User: How can a binder grip a surface that mixes charged arginines with exposed aromatic rings and prolines? The target is a 2'-5' RNA ligase superfamily protein from Kribbella, and the binder is a nanobody.

Target: MTDEVRDHWYWRPGWRVGRSFYTWHLTFAESASVVGLANSYADVLARMPEVTPVPKQWLHLTMQGVGFTDRVPDADLDEIVLAAESRLARRSPFQVTVGPAVVDPETVQLPVTPVAPLQDLRNRIRAAIGDVWGLDAIPELPQLNPHISLGYWNTPAPAAPLRALLAQAPSATATTTISAISLITLHRDHQLYEWTTRKTLPLT

Starting nanobody: EVQLVESGGGLVQPGRSLTLSCAASGFKVYYNLMGWYRQAPGKQRELVAAIQFDKIDYADSVKGRFTISRDNAKNSIYLQMNSLRPEDTALYYCAAFNPFSEDDYWGQGTQVTVSS

Co-folded model of the target and the binder:
């Protein structure tokens, strides 16, 4: 069990103000059940100056990064989208269970289960990237750890008091249906992941 | 098992040249954002040059003097540093950002000292 949380917004090579990143996300702004669950933590999170909360329009589950917008050739991105459309063909929607919230070293987050269908979506997107750049471009990754962040820590702090505060919220879950995956253009200029949507691919 | 190994640093007089090398293992340099960063005493680490795919960037302070290059067969990047100045004195790091894993990797650093 970690003793401390850490600032999520530390400097990393490649990131800078004004830089945007293409990534595949699941988004939840229109999921009443997930938004309702996130809202049930709002009072507890307001008591934590250590956390930068995620507004409902920016709730997400990260599936697969692609690259910085100033590096990825536009034609390659277009080909990745076409390949993803093909590899998601006849992949039907599925239901997931979200929560309850836990303290992670960088976030307050809602775990999402079952993992297997979410892993399948990521595998299809990774295969689509491989169709364009080759499989040797795509590193092997650990199994997906699916989660929706409710907030990102903005300072180092002891974790135990934060867990105690979080435990005062009801231990609840929500269900929602995963029916699409979106390619988004993401930035983090304001200590918040904000994006525009480039393309949404439905599951059918 | 990702490793980045720098070499080629040293003490040189102003106006002279050095070439830094960085050998990578565990990933292909072409697809990663590869770069040289430097940190002078009392200063923040800063980007010197970066390469990914066919795109190269330089810090304004080194444009025209430094050249980054890549050898995909040796899975390596290089920094040719010409017309060195005392203000180029720093610890130089090779770094990678992998956009697919969103991991960053750092070498141990190689010291460049420019003085008479």
């Amino acid at each position: 069990m970690t003793d401390e949380v850490r600032d999520h917004w530390y400097w990393r090579p490649g990131w800078r103000v004004g830089r945007s990143f293409y990534t595949w996300h699941l988004t939840f702004a229109e999921s009443a059940s997930v938004v309702g669950l996130a809202n049930s933590y709002a009072d507890v999170l307001a008591r934590m100056p250590e956390v930068t909360p995620v507004p409902k329009q920016w709730l997400h589950l990260t599936m697969q990064g692609v690259g910085f917008t100033d590096r990825v050739p536009d034609a390659d991105l277009d080909e990745i989208v076409l390949a993803a459309e093909s590899r998601l063909a006849r992949r039907s929607p599925f239901q997931v269970t979200v929560g309850p919230a836990v303290v992670d070293p960088e976030t307050v987050q809602l775990p999402v289960t079952p993992v297997a269908p979410l892993q399948d979506l990521r595998n299809r997107i990774r295969a689509a990237i491989g169709d364009v750049w080759g499989l040797d471009a795509i590193p092997e990754l650990p199994q997906l750890n699916p989660h929706i962040s409710l907030g990102y820590w903005n300072t180092p702090a002891p974790a135990a008091p934060l867990r105690a505060l979080l435990a005062q919220a009801p231990s609840a879950t929500a269900t929602t249906t995963i029916s699409a995956i979106s390619l988004i253009t993401l930035h983090r200029d304001h200590q918040l992941y904000e994006w525009t949507t480039r393309k949404t691919l439905p599951l059918t | 098992e990702v490793q980045l190994v720098e070499s080629g640093g040293g003490l040189v007089q102003p106006g002279r040249s050095l070439t830094l090398s960085c050998a990578a293992s565990g990933f292909k340099v072409y697809y990663n954002l590869m770069g040289w960063y430097r940190q002078a005493p009392g200063k923040q680490r800063e980007l010197v040059a970066a390469i990914q795919f066919d795109k190269i960037d330089y810090a304004d302070s080194v444009k025209g003097r430094f050249t980054i290059s890549r050898d995909n067969a040796k899975n390596s990047i290089y920094l040719q540093m010409n017309s060195l100045r005392p203000e180029d004195t720093a610890l130089y790091y090779c770094a990678a950002f992998n956009p697919f894993s969103e991991d960053d990797y750092w070498g141990q650093g190689t010291q460049v000292t420019v003085s008479s």

Expert: It has to cover nonpolar surface without stranding charges away from water. Every structure and effect described here is a model's prediction, and real binding may differ. Numbering is sequential along each chain, with no antibody scheme. Each mutant is compared with the template, the best design so far.

User: In the binder's CDR3, Ser101 grazes target Leu141, while Glu102 touches Phe21 and hydrogen-bonds to Arg12 through its backbone. Would Ser101Ala with Glu102Asp help or hurt?

Expert: Help, by prediction, and this becomes the template. Ala101 takes over the backbone bond to target Arg12, and the Asp102 backbone bonds to Tyr10, despite target Glu106 nearby. Binder Phe27 and Lys28 also gain contacts, so the benefit may come from how the loops settle.

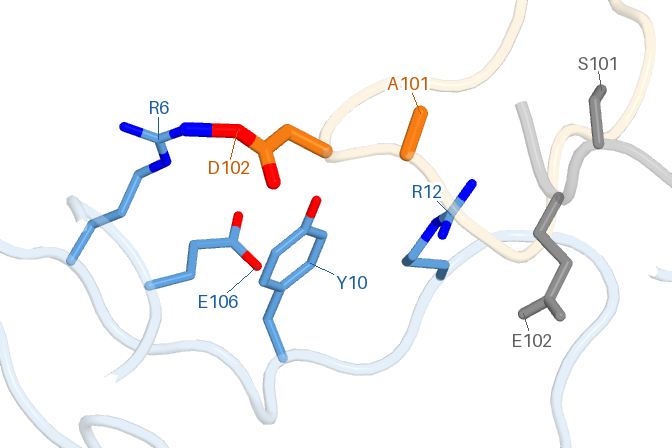
Ser101Ala and Glu102Asp near target Arg6, Tyr10, Arg12 and Glu106, with old side chains gray, new ones orange and target residues blue. Only one of the repeated predictions is pictured each time, with dashes for its possible hydrogen bonds; the description keeps to bonds found in a majority of the models.

User: In CDR1, Phe27 rests on target Ile138 and Pro139, and Leu33 on Phe68. Does binding drop with Phe27Trp and Leu33Ile?

Expert: Yes, predicted binding drops sharply. No reliable pose emerges, so contacts cannot explain the loss or assign it to either substitution.

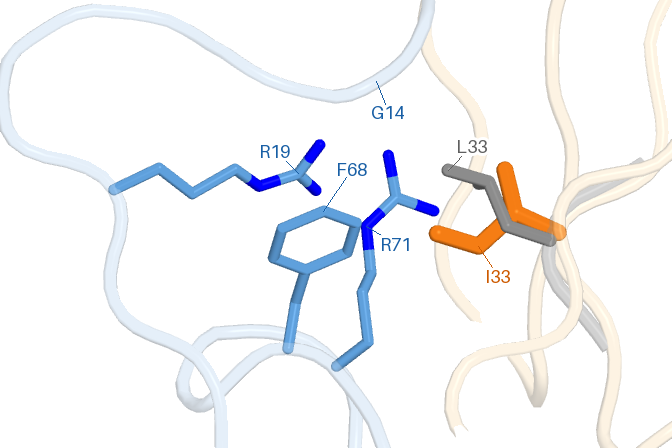
Leu33Ile overlaid on the template's pose, beside target Gly14, Arg19, Phe68 and Arg71.

User: Binder Lys28 pairs with target Asp136 and shares a backbone bond with Ala137. Phe53, in CDR2, covers target Arg71, Val72, Pro73 and Trp133. Would Lys28Thr with Phe53Gly be a gain or a loss?

Expert: A large predicted loss. Neither new residue holds a contact, and the pose shifts. Removing a salt bridge and a broad aromatic face probably releases two anchors at once.

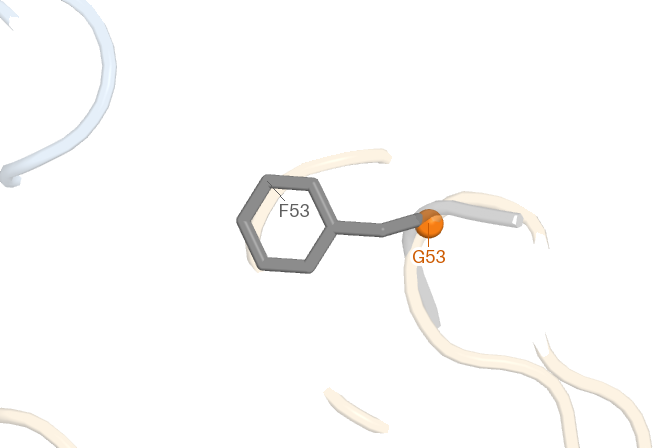
Phe53Gly, with no target residue near enough to draw.

User: CDR3's Phe97 lies against target Pro13, Trp15 and Phe68. Is binding diminished if Phe97Leu accompanies that same Phe53Gly?

Expert: Yes, greatly diminished in the model. Gly53 again has no partner, Leu97 keeps only target Pro13, and the pose moves. The smaller residues likely cannot span the surface the rings cover.

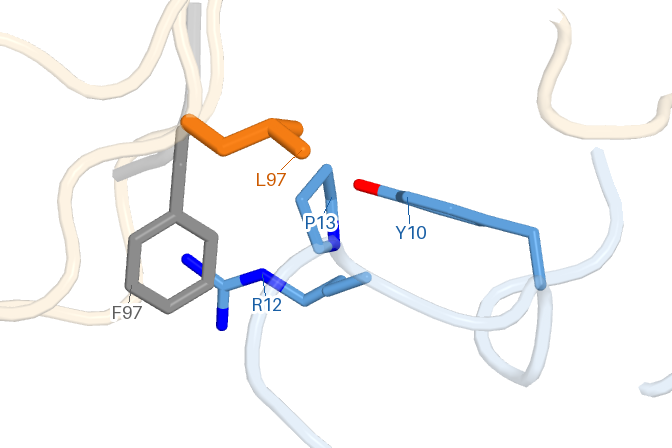
Phe97Leu near target Tyr10, Arg12 and Pro13.

User: Gln52 in CDR2 leans on target Arg71, and Pro99 in CDR3 on Phe21. With Gln52Asp and Pro99Met, would binding get stronger?

Expert: No, it is expected to weaken severely, with no dependable pose to interpret. Losing proline's rigidity could loosen CDR3, but that is conjecture.

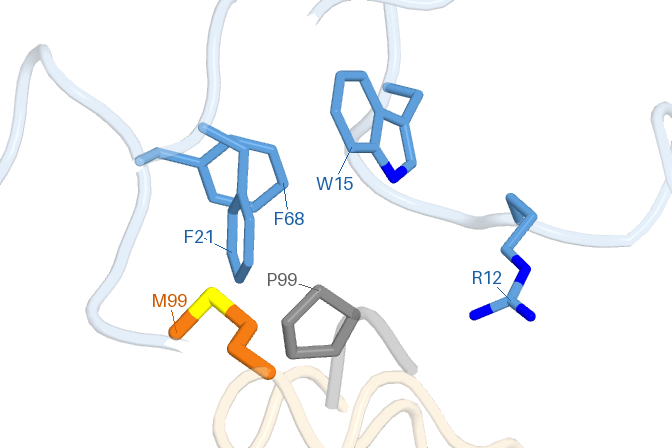
Pro99Met among target Arg12, Trp15, Phe21 and Phe68.

User: The backbones of CDR3's Asn98 and Asp102 bond to target Arg12 and Tyr10, respectively. Would Asn98Leu with Asp102Glu help or hurt?

Expert: Hurt, and badly, the prediction says. Leu98 only brushes target Pro139, while Glu102 moves to Phe21, Thr23 and Gly65. Binder Lys28 loses its bonds to target Asp136 and Ala137, suggesting that CDR3 rearranges at CDR1's expense.

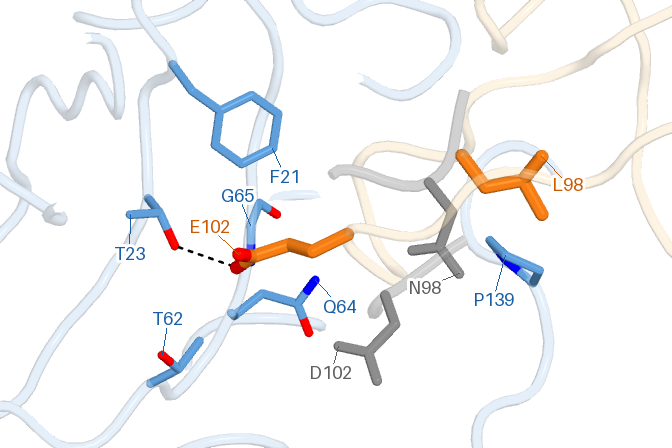
Asn98Leu and Asp102Glu near target Phe21, Thr23, Gly65 and Pro139.

User: Binder Leu33 touches target Phe68, and CDR3's Phe100 lies on Gly65. Are Leu33Glu and Phe100Leu together a gain or a loss?

Expert: A predicted gain, and both join the template. Glu33 still touches target Phe68 and adds salt bridges to Arg19 and Arg71, while Leu100 fits against Met63, Gln64 and Leu141. Glutamate plausibly suits this mixed patch because its methylenes meet the ring while its carboxylate reaches the arginines, though Leu100 may share the credit.

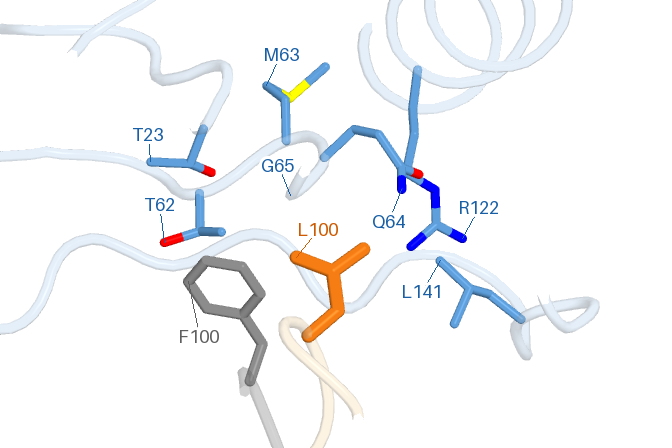
Phe100Leu beside target Met63, Gln64, Gly65 and Leu141.

User: In CDR3, Asp103 skims target Tyr10, while Asp104 pairs with Arg12 and touches Pro13. Does binding drop with Asp103Lys and Asp104Pro?

Expert: No, computed binding holds about steady, and the template stays. Pro104 keeps target Pro13 but lacks the salt bridge, and Lys103 sits near the similarly charged target Arg6. That bridge therefore seems dispensable here.

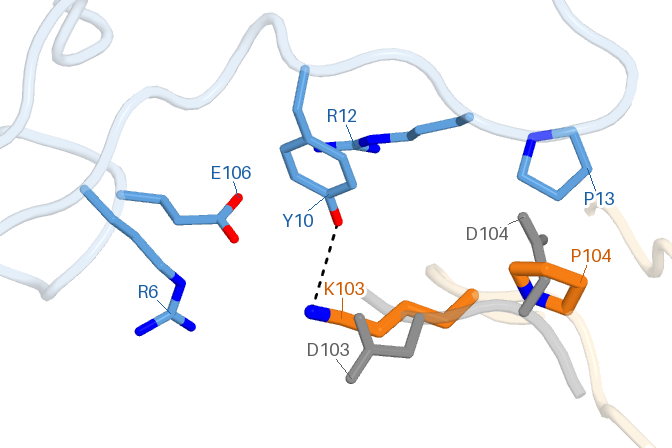
Asp103Lys and Asp104Pro near target Arg6, Tyr10, Arg12 and Pro13.

User: Binder Leu100 contacts target Met63, Gln64 and Leu141, and Tyr105, also in CDR3, meets Pro139. Is binding diminished by Leu100Tyr with Tyr105Thr?

Expert: No, it is predicted to be about the same, so the template is unchanged. Tyr100 spreads over target Gln64 to Val66, Ile138, Pro139 and Leu141, and bonds to the Val66 backbone. Thr105 loses touch. Position 100 apparently has room for a ring, although gains and losses may cancel.

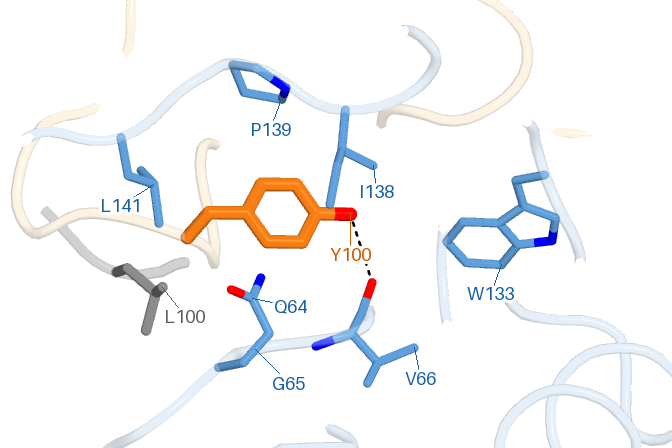
Leu100Tyr among target Gln64, Val66, Ile138, Pro139 and Leu141.

User: Binder Phe27 covers target Ile138 and Pro139, and Glu33 bridges Arg19 and Arg71. Would Phe27Pro with Glu33Leu strengthen binding?

Expert: No, modelled binding weakens instead. Pro27 finds no lasting contact, and Leu33 retains only target Phe68. Lost charge pairing and lost packing could both contribute.

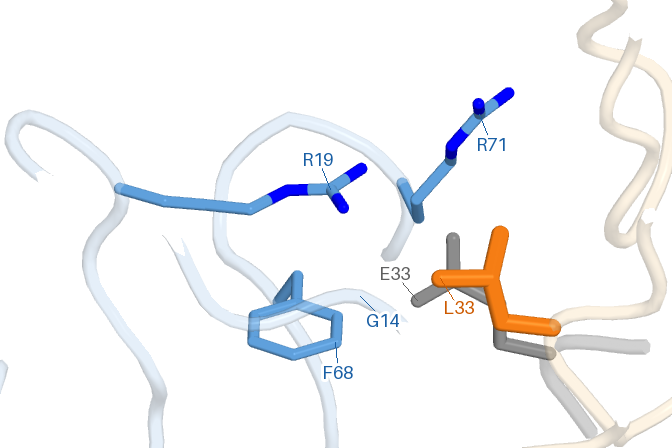
Glu33Leu beside target Gly14, Arg19, Phe68 and Arg71.

User: Suppose Glu33Leu comes with Lys28Thr, replacing the lysine that holds target Asp136 and Ala137. Help or hurt?

Expert: Hurt, according to the model. Thr28 bonds to the backbone of target Asp136, and Leu33 touches Phe68, but the salt bridges at both positions vanish. This again suggests that Glu33 matters, though binder Phe27 also loses its packing.

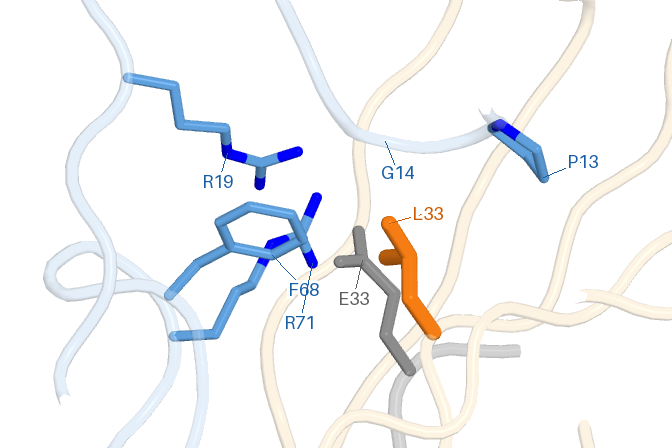
Glu33Leu near target Pro13, Arg19, Phe68 and Arg71.

User: CDR1's Asn32 bonds to the backbone of target Ala137, next to the arginine-pairing Glu33. Would Asn32Tyr with Glu33Trp be a gain or a loss?

Expert: A heavy loss in predicted binding. Tyr32 has no stable partner, Trp33 lies on target Pro13, Gly14 and Phe68, and the pose shifts. Extra nonpolar contact seems a poor exchange for the polar bonds.

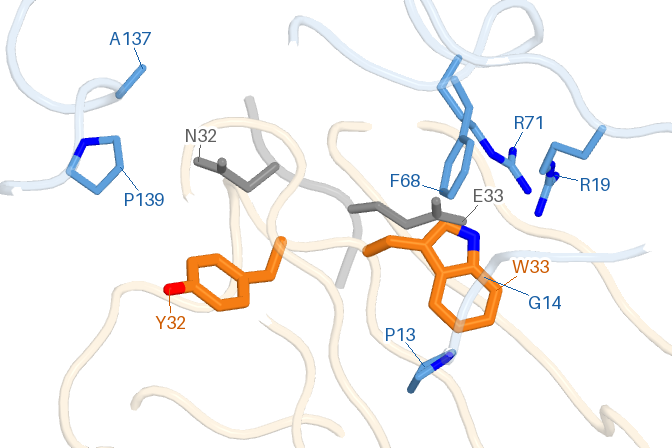
Asn32Tyr and Glu33Trp with target Pro13, Arg19, Phe68, Arg71 and Ala137.

User: CDR2's Tyr58 makes no consistent target contact, and binder Asp103 only skims target Tyr10. Does binding drop with Tyr58Leu and Asp103Leu?

Expert: No, it climbs in the prediction, and both enter the template. Leu58 stays off the target and Leu103 just grazes Arg12, so their own contacts do not explain it. The effect may be indirect: the pose shifts, binder Tyr31 bonds to the target Trp133 backbone, and binder Ala95 meets Pro13, while binder Phe27 lets go.

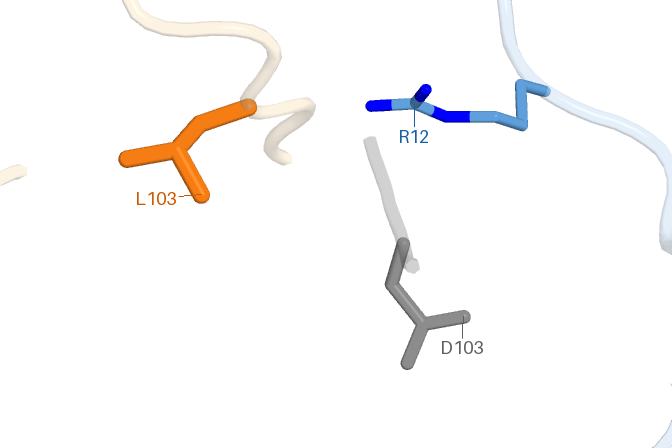
Asp103Leu beside target Arg12.

User: CDR2's Asp57 now pairs with target Arg16 and Arg71, close to Asp70. Binder Leu100 nestles among target Val66, Ile129, Trp133 and Pro139, its backbone bonded to Gln64. Is binding diminished by Asp57Glu with Leu100Ala?

Expert: Yes, computed binding is diminished. Glu57 keeps both salt bridges, but Ala100 scarcely reaches target Gln64, Gly65 and Leu141. An underfilled hydrophobic pocket is the likelier cause, though neither substitution appears alone.

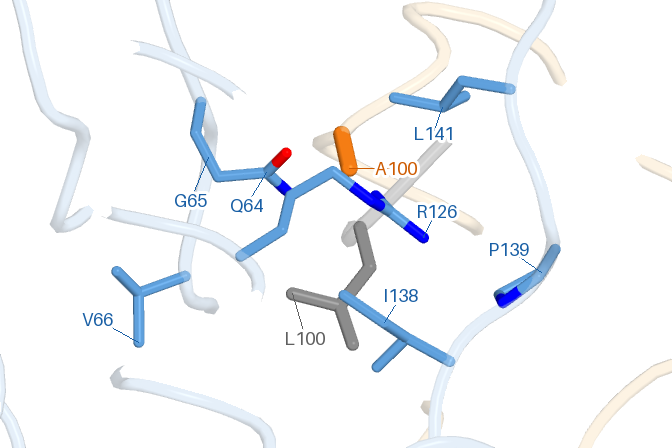
Leu100Ala near target Gln64, Gly65, Val66, Pro139 and Leu141.

User: Binder Gln52 rests on target Arg71, and Asp102 holds Arg12 by a backbone bond and a salt bridge. Would Gln52Glu with Asp102Gly make binding stronger?

Expert: No, it is expected to weaken. Glu52 gains a salt bridge to target Arg71, while Gly102 keeps only the backbone bond. Arg71 already has binder Glu33 and Asp57 as partners, so another acid may add little, whereas glycine gives up a charge pair and may loosen the loop.

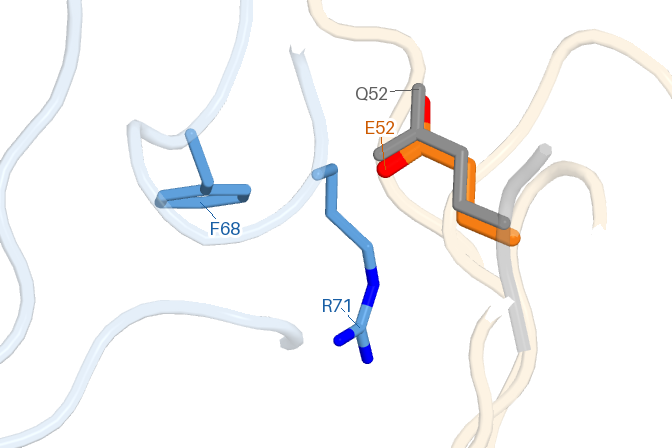
Gln52Glu beside target Phe68 and Arg71.

User: Binder Glu33 and Gln52 both meet target Arg71, with Glu33 also reaching Arg19 and Phe68. Would Glu33Trp with Gln52Trp help or hurt?

Expert: Hurt, by a wide predicted margin. Trp33 covers target Pro13, Gly14 and Phe68, and Trp52 covers Arg71 and Val72. The salt bridges from position 33 disappear, and binder Phe53 loses Arg71. The rings probably crowd a patch better served by charge.

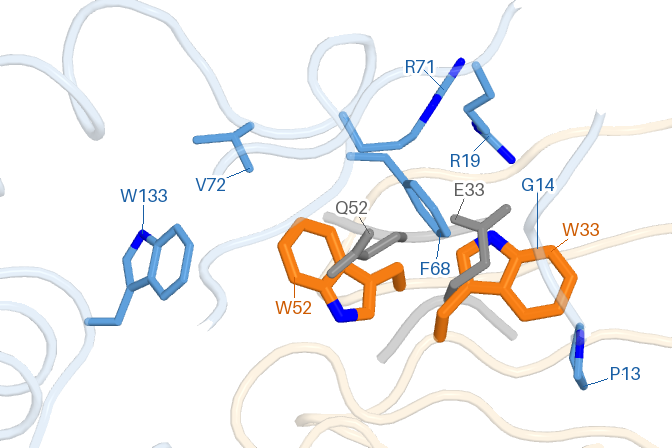
Glu33Trp and Gln52Trp among target Pro13, Arg19, Phe68, Arg71 and Val72.

User: Binder Phe97 sits against target Arg12, Trp15, Phe21 and Phe68, while Glu33 spans Arg19 and Arg71. Are Glu33Asp and Phe97Trp a gain or a loss?

Expert: A large loss, as modelled. Asp33 reaches only target Arg19, and Trp97 keeps only Phe68. Both substitutions preserve chemical class, so size seems to matter: aspartate may be too short and tryptophan too bulky.

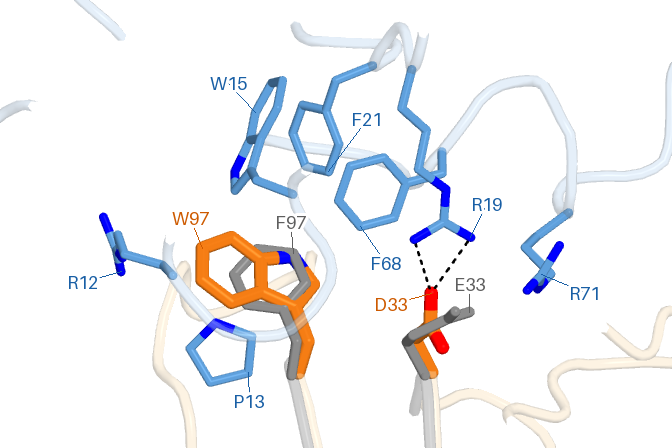
Glu33Asp and Phe97Trp with target Arg12, Trp15, Arg19, Phe21, Phe68 and Arg71.

User: Which design comes out best overall?

Expert: The template carrying Leu33Glu, Tyr58Leu, Phe100Leu, Ser101Ala, Glu102Asp and Asp103Leu. It is predicted to bind far better than the starting nanobody, with a confidently modelled interface.

Final nanobody: EVQLVESGGGLVQPGRSLTLSCAASGFKVYYNEMGWYRQAPGKQRELVAAIQFDKIDLADSVKGRFTISRDNAKNSIYLQMNSLRPEDTALYYCAAFNPLADLDYWGQGTQVTVSS

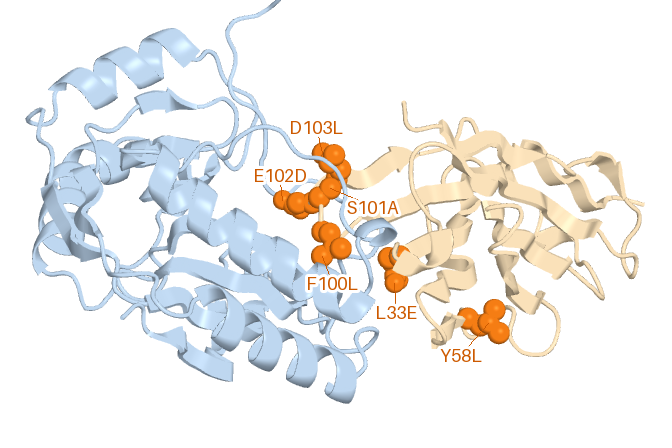
The whole final complex, with the target pale blue, the binder pale orange and side chains that differ from the start as orange spheres.

User: What does this target want from a binder?

Expert: The predictions favor acids placed to reach its arginines: binder Glu33 between target Arg19 and Arg71, Asp57 at Arg16 and Arg71, and Asp102 at Arg12. Binder Lys28 supplies the opposite charge for target Asp136.

They also favor closely fitted nonpolar side chains: binder Phe53 on target Val72 and Trp133, Phe97 among Trp15, Phe21 and Phe68, and Pro99 on Phe21. Position 100 suits leucine and appears to tolerate tyrosine. Binder Tyr31 on target Trp133, and framework Tyr37 and Trp106 on target Trp11 and Pro13, extend the interface, though no mutant tests them.

Because the substitutions come in pairs, individual blame is an inference. Still, the predictions disfavor mutants that shrink Phe53, resize Phe97, cut position 100 down to alanine, or trade Glu33 for a shorter acid or a nonpolar side chain.